Designing a helical minibinder for a PadR-family regulator

A surface rich in tyrosines poses a mixed chemical problem: their rings favor nonpolar company, while their hydroxyls, like the nearby arginines and exposed backbone, need polar partners or water. Such was the site on this target, the transcription regulator PadR N-terminal domain-containing protein. All structures and binding outcomes here were computed, and none was tested by experiment.

Target sequence: MSVSHTLLALLEPGPRHGYDLKRAYDEQFGQDRPLAYGQVYSTLSRLLRNGMVEVAGVESGDGPERKRYTITDSGVTDVETWLGTPESPEPYLQNTLYTKVVLALLSGRSANAVLDAQRSEHLKVMRELTKRKINGDLADQLICDHALFHLEADLRWLELTAARLDELAKVVR

Starting binder sequence: MTDEEREIAALDAEMERRVGALEQQLEDAKGGSPARRRALKEAREDLVGELEYRFIQIFEKYAAQ

The binder presented two helices to the site. Every edit was made in the binder, and each variant was built from and compared with the reference, the best design so far, initially the starting sequence.

The first variant had leucine in place of Met15, in the first helix, and threonine in place of Glu52, in the second. Met15 had rested against the target's Tyr37 and Tyr41, while Glu52 hydrogen-bonded to its His17 and touched Tyr41. Predicted binding fell sharply. No reliable pose emerged, perhaps because threonine could not match glutamate's polar reach, though leucine may also have contributed.

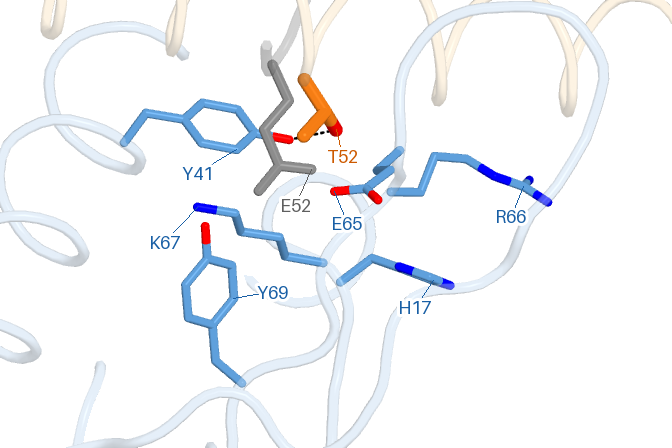
Threonine in place of Glu52 near the target's His17 and Tyr41, with the old side chain gray, the new one orange and target residues blue. These views use one predicted model apiece and draw its polar contacts as dashes; only those that persist from model to model count as bonds in the text.

Next, the second helix received leucine in place of both Val48 and Glu52, and phenylalanine in place of Gly49. Val48 had leaned on the target's His17 and Tyr19, and Gly49 had grazed its Pro64 to Arg66 stretch. This variant was far less likely to bind, by the model. It could not be placed confidently; added bulk and the loss of Glu52's hydrogen bond were both plausible causes.

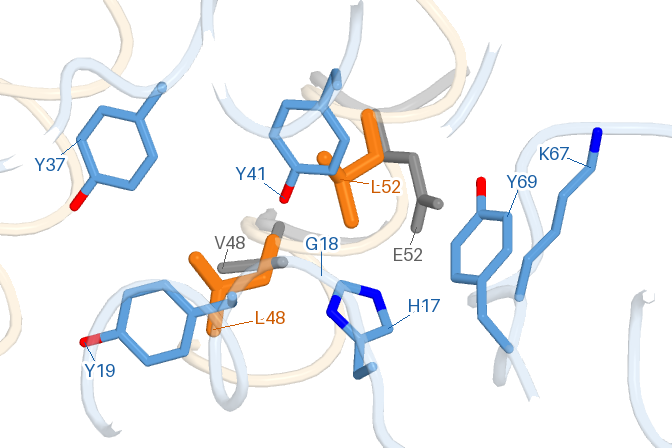
Overlay of leucines in place of Val48 and Glu52, with the target's His17, Tyr19 and Tyr41.

Another variant put asparagine in place of both Asp12, in the first helix, and Glu45, in the second. Asp12 had hydrogen-bonded to the backbone of the target's Tyr37 and Gly38, and Glu45 had formed a salt bridge with its Arg66. Computed binding went up, and this became the reference. Asn12 kept the Tyr37 bond and touched the target's Ala36, Asn45 lay against Arg66, and the binder's Leu51 reached Tyr37 and Tyr41. Neutral amides may have been easier to shield from water, but neither edit was tested alone.

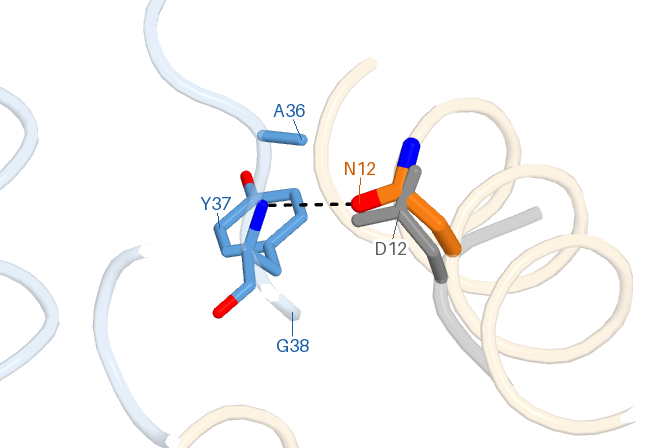
Asparagine in place of Asp12, beside the target's Ala36, Tyr37 and Gly38.

Tryptophan in place of Phe55 was then paired with histidine in place of Phe59, both in the second helix. Phe55 had covered the target's Tyr37, Gly38 and Tyr41, and Phe59 its Tyr41 and Ser42. The pair was predicted to be severely damaging. No dependable pose remained, suggesting that a larger ring at 55, a more polar one at 59, or both, suited this patch badly.

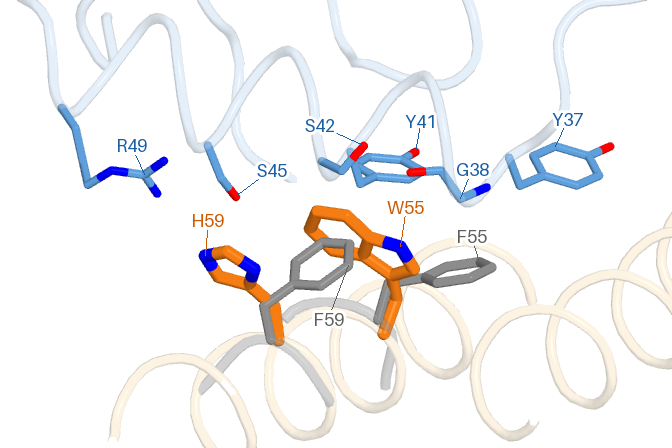
Overlay of tryptophan in place of Phe55 and histidine in place of Phe59, around the target's Tyr41 and Ser42.

Aspartate in place of Asn12 and glutamate in place of Asn45 restored the original acids, alongside tyrosine in place of Met15. The outgoing residues had touched the target's Ala36 and Tyr37, Arg66, and Tyr37, respectively. The result was a poorer predicted binder. The acids recovered their backbone bonds and salt bridge, and Tyr15 still met Tyr37, so the contacts did not readily explain the decline.

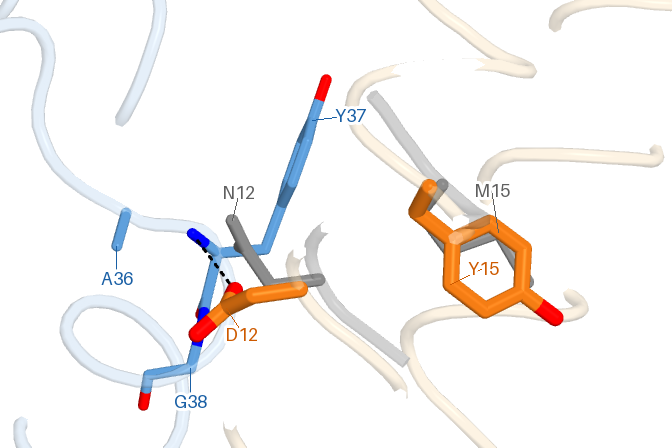
Aspartate in place of Asn12 and tyrosine in place of Met15, by the target's Ala36, Tyr37 and Gly38.

Aspartate in place of Asn12 was tried again, with aspartate in place of Gly49 and tyrosine in place of Leu51, which had lain on the target's Tyr37 and Tyr41. These edits were predicted to be tolerated, with little net change, and the reference stayed. Asp12 regained the Gly38 backbone bond and Asp49 formed a salt bridge with the target's Arg66, while Tyr51 made no lasting contact. Gains and losses may have cancelled.

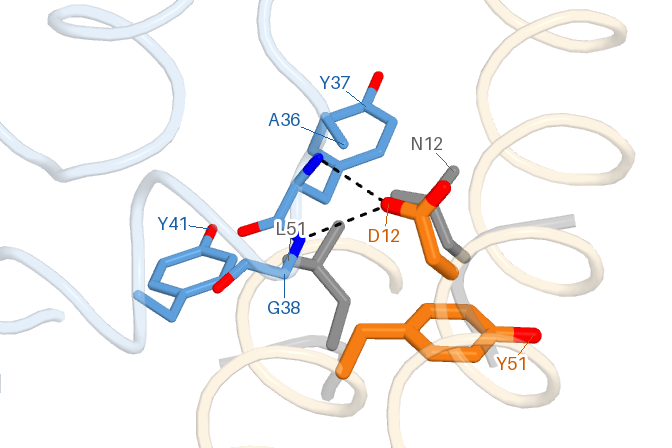
Aspartate in place of Asn12 and tyrosine in place of Leu51, with the target's Tyr37, Gly38 and Tyr41.

The second helix next took arginine in place of Gly49, phenylalanine in place of Glu50 and glutamine in place of Ile56. Gly49 and Glu50 had been near the target's Pro64, and Ile56 had brushed its Lys67. Computed binding went down. Arg49 hydrogen-bonded to the Pro64 backbone and Gln56 to Lys67, but Phe50 found no steady partner. The binder's Asn45 and Val48 lost the target's Arg66, possibly displaced by the incoming positive charge.

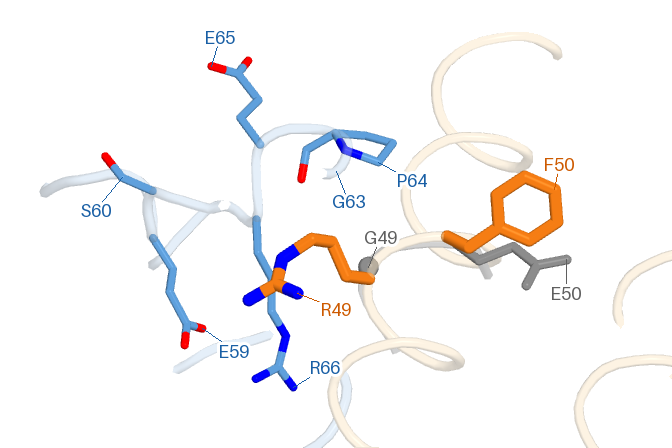
Arginine in place of Gly49 and phenylalanine in place of Glu50, near the target's Pro64 and Arg66.

Isoleucine in place of Tyr53, a second-helix residue that skimmed the target's Pro64, came with threonine in place of Phe59, which had lain on its Tyr41 and Ser42. This variant was predicted to bind much worse. Ile53 remained peripheral, and Thr59 touched Ser42 and hydrogen-bonded to the target's Ser45 but no longer reached Tyr41. A small polar group was probably a poor exchange for aromatic packing.

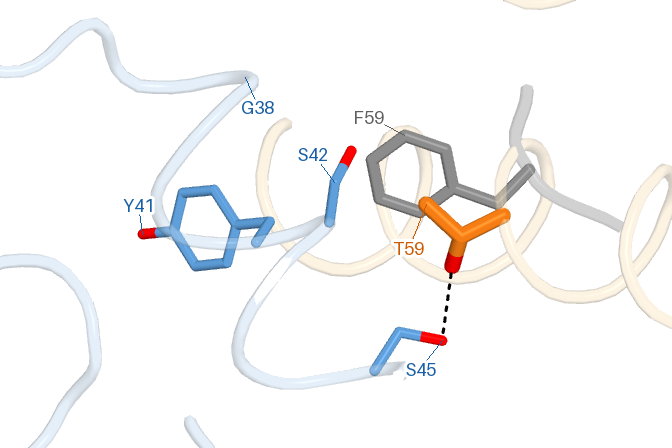
Threonine in place of Phe59, facing the target's Tyr41, Ser42 and Ser45.

Histidine in place of Tyr53 was then combined with tyrosine in place of Phe55, the ring over the target's Tyr37, Gly38 and Tyr41. By the model, the variant was less likely to bind. Tyr55 kept those neighbors and His53 had no stable contact, while the binder's Asn12 lost its bond to Tyr37, and its Val19 and Leu51 left that ring. The added hydroxyl may have disturbed the fit, although histidine could share the responsibility.

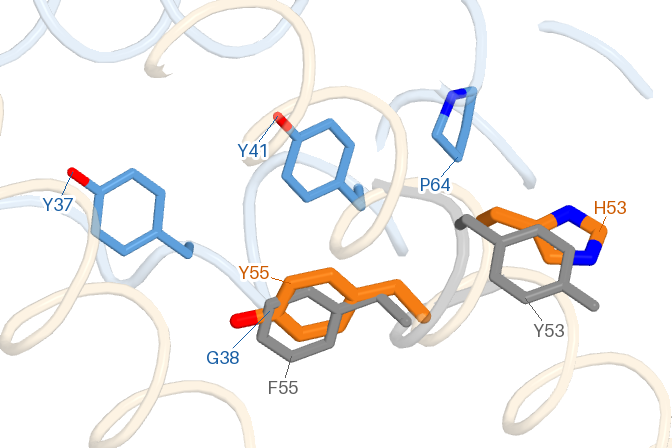
Tyrosine in place of Phe55 and histidine in place of Tyr53, with the target's Tyr37, Tyr41 and Pro64.

The following variant carried lysine in place of Glu16, which touched the target's Tyr37 from the first helix, and valine in place of Glu52. In this reference, Glu52 hydrogen-bonded to the target's Tyr69 and Lys67 backbone. Computed binding dropped steeply. No credible pose was found; valine's side chain could make neither bond, and the charge reversal at 16 was a further possible cause.

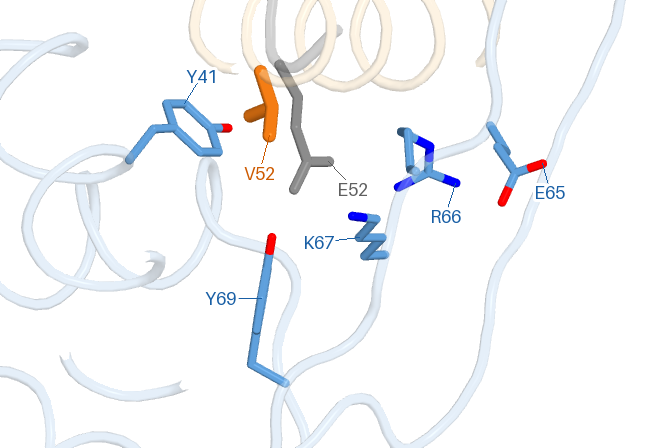
Overlay of valine in place of Glu52, among the target's Tyr41, Lys67 and Tyr69.

Phenylalanine was next put in place of both Met15, on the target's Tyr37, and Glu52, between its Tyr41, Lys67 and Tyr69. This was a far poorer predicted binder. It moved to a different surface, with Phe15 against the target's Glu159 and Phe52 against its Met126, Leu148, Glu152 and Leu155. The new rings presumably fitted the original site badly.

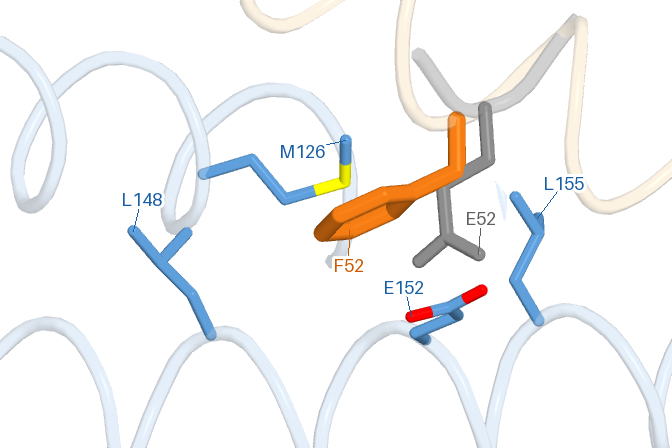
Overlay of phenylalanine in place of Glu52, with the target's Met126, Leu148, Glu152 and Leu155.

Serine in place of Asn12 came with arginine in place of Glu42 and phenylalanine in place of Leu51. Asn12 had bonded to the target's Tyr37 backbone and Leu51 had touched its Tyr37 and Tyr41, whereas Glu42, in the second helix, had no regular partner. The combination was predicted to be advantageous and became the reference. Ser12 nestled against Tyr37, but neither Arg42 nor Phe51 held a steady contact. The binder's Met15, Glu23 and Phe59 gained packing on the target's Tyr41, Tyr19 and Ser45, respectively, so the helices may have settled better, though no single edit could be credited.

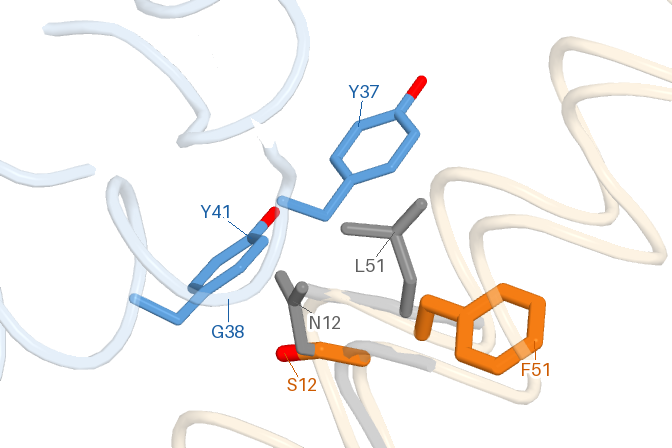
Overlay of serine in place of Asn12 and phenylalanine in place of Leu51, with the target's Tyr37, Gly38 and Tyr41.

Proline in place of Glu16, still on the target's Tyr37, was paired with lysine in place of Glu52. That glutamate now sat among the target's His17, Tyr41 and Tyr69, hydrogen-bonding to Tyr41 and the Gly18 backbone. The variant was much less likely to bind, by the model. Its position was unresolved; proline may have distorted the helix, and lysine's side chain could not accept hydrogen bonds.

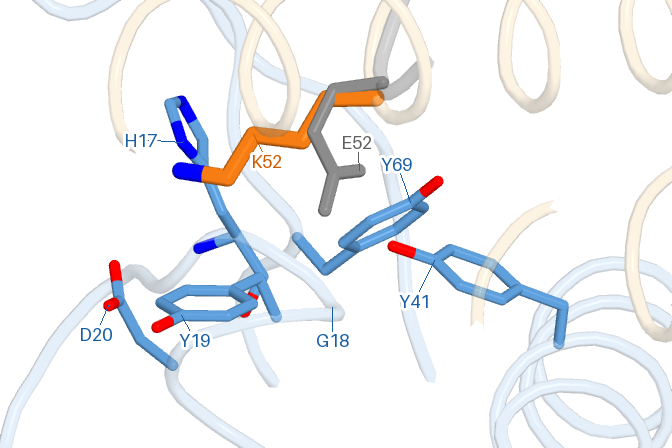
Overlay of lysine in place of Glu52, near the target's His17, Gly18, Tyr41 and Tyr69.

Glutamine in place of Glu52 accompanied aspartate in place of Phe55, both replacing residues that touched the target's Tyr41. Predicted binding was far worse. No convincing pose appeared. Glutamine preserved length but not charge, and aspartate replaced a nonpolar ring with an acid, so either could have been responsible.

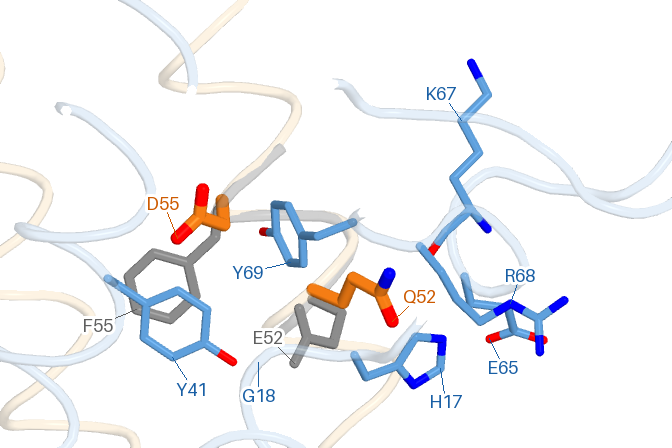
Overlay of glutamine in place of Glu52 and aspartate in place of Phe55, around the target's His17, Tyr41 and Tyr69.

Another variant had serine in place of Glu4, proline in place of Glu52 and glutamate in place of Tyr53. Glu4, early in the first helix, had hydrogen-bonded to the target's Ser45 and formed a salt bridge with its Arg49; Tyr53 had rested on its Pro64. Computed binding went down heavily. Ser4 and Glu53 lacked steady partners, and Pro52 retained only packing on the target's Tyr41. Lost polar anchors and a strained helix probably both contributed.

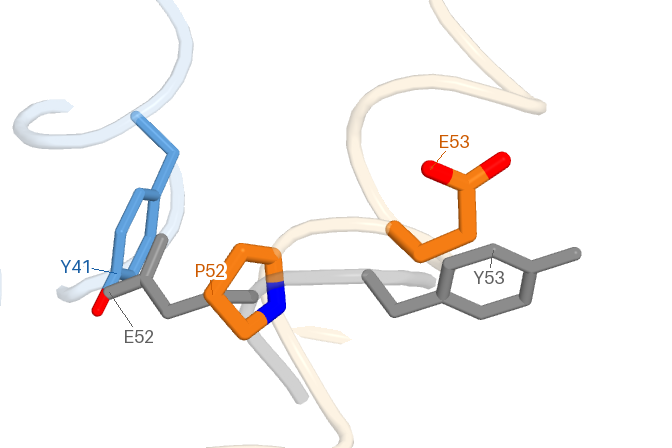
Overlay of proline in place of Glu52 and glutamate in place of Tyr53, with the target's Tyr41.

The first helix then received alanine in place of Leu11, which had no lasting target contact, and glutamine in place of Glu16, on the target's Tyr37. Computed binding was essentially unchanged, and the reference was kept. Ala11 stayed clear of the target and Gln16 still touched Tyr37, suggesting that this contact did not need a charge.

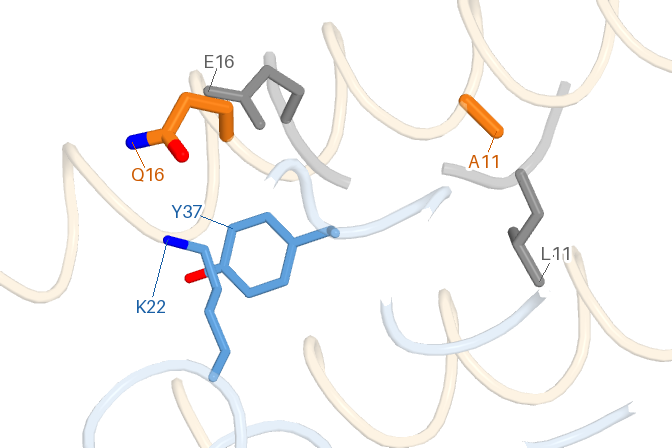
Glutamine in place of Glu16 and alanine in place of Leu11, with the target's Lys22 and Tyr37.

The best design overall carried Ser12, Arg42, Asn45 and Phe51. It had a confidently modelled interface and was predicted to bind far better than the start.

Final binder sequence: MTDEEREIAALSAEMERRVGALEQQLEDAKGGSPARRRALKRARNDLVGEFEYRFIQIFEKYAAQ

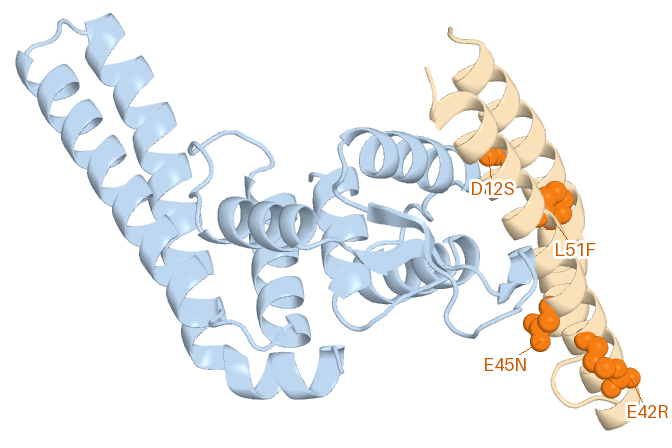
The whole final complex, with the target pale blue, the binder pale orange and side chains that differ from the start as orange spheres.

For this target, the predictions favored a polar anchor surrounded by packing on tyrosines. The binder's Glu52 was that anchor, bonded to the target's Gly18 backbone and Tyr41. Every variant replacing it fared far worse, although each carried other edits. Phenylalanines at binder positions 55 and 59, with Met15, covered Tyr41, and variants with more polar residues at 55 or 59 scored lower.

At the target's Tyr37, the predictions favored designs with a small neutral residue at binder position 12 and accepted glutamate or glutamine at 16. The binder's Val19, Glu23, Arg44 and Val48 surrounded the target's Tyr19, and its Glu4 paired with the target's Arg49, though none was tested alone. The predictions argued against helical prolines, against disturbing position 52 or the two phenylalanines, and against assuming that an extra salt bridge or hydrogen bond would make a better design.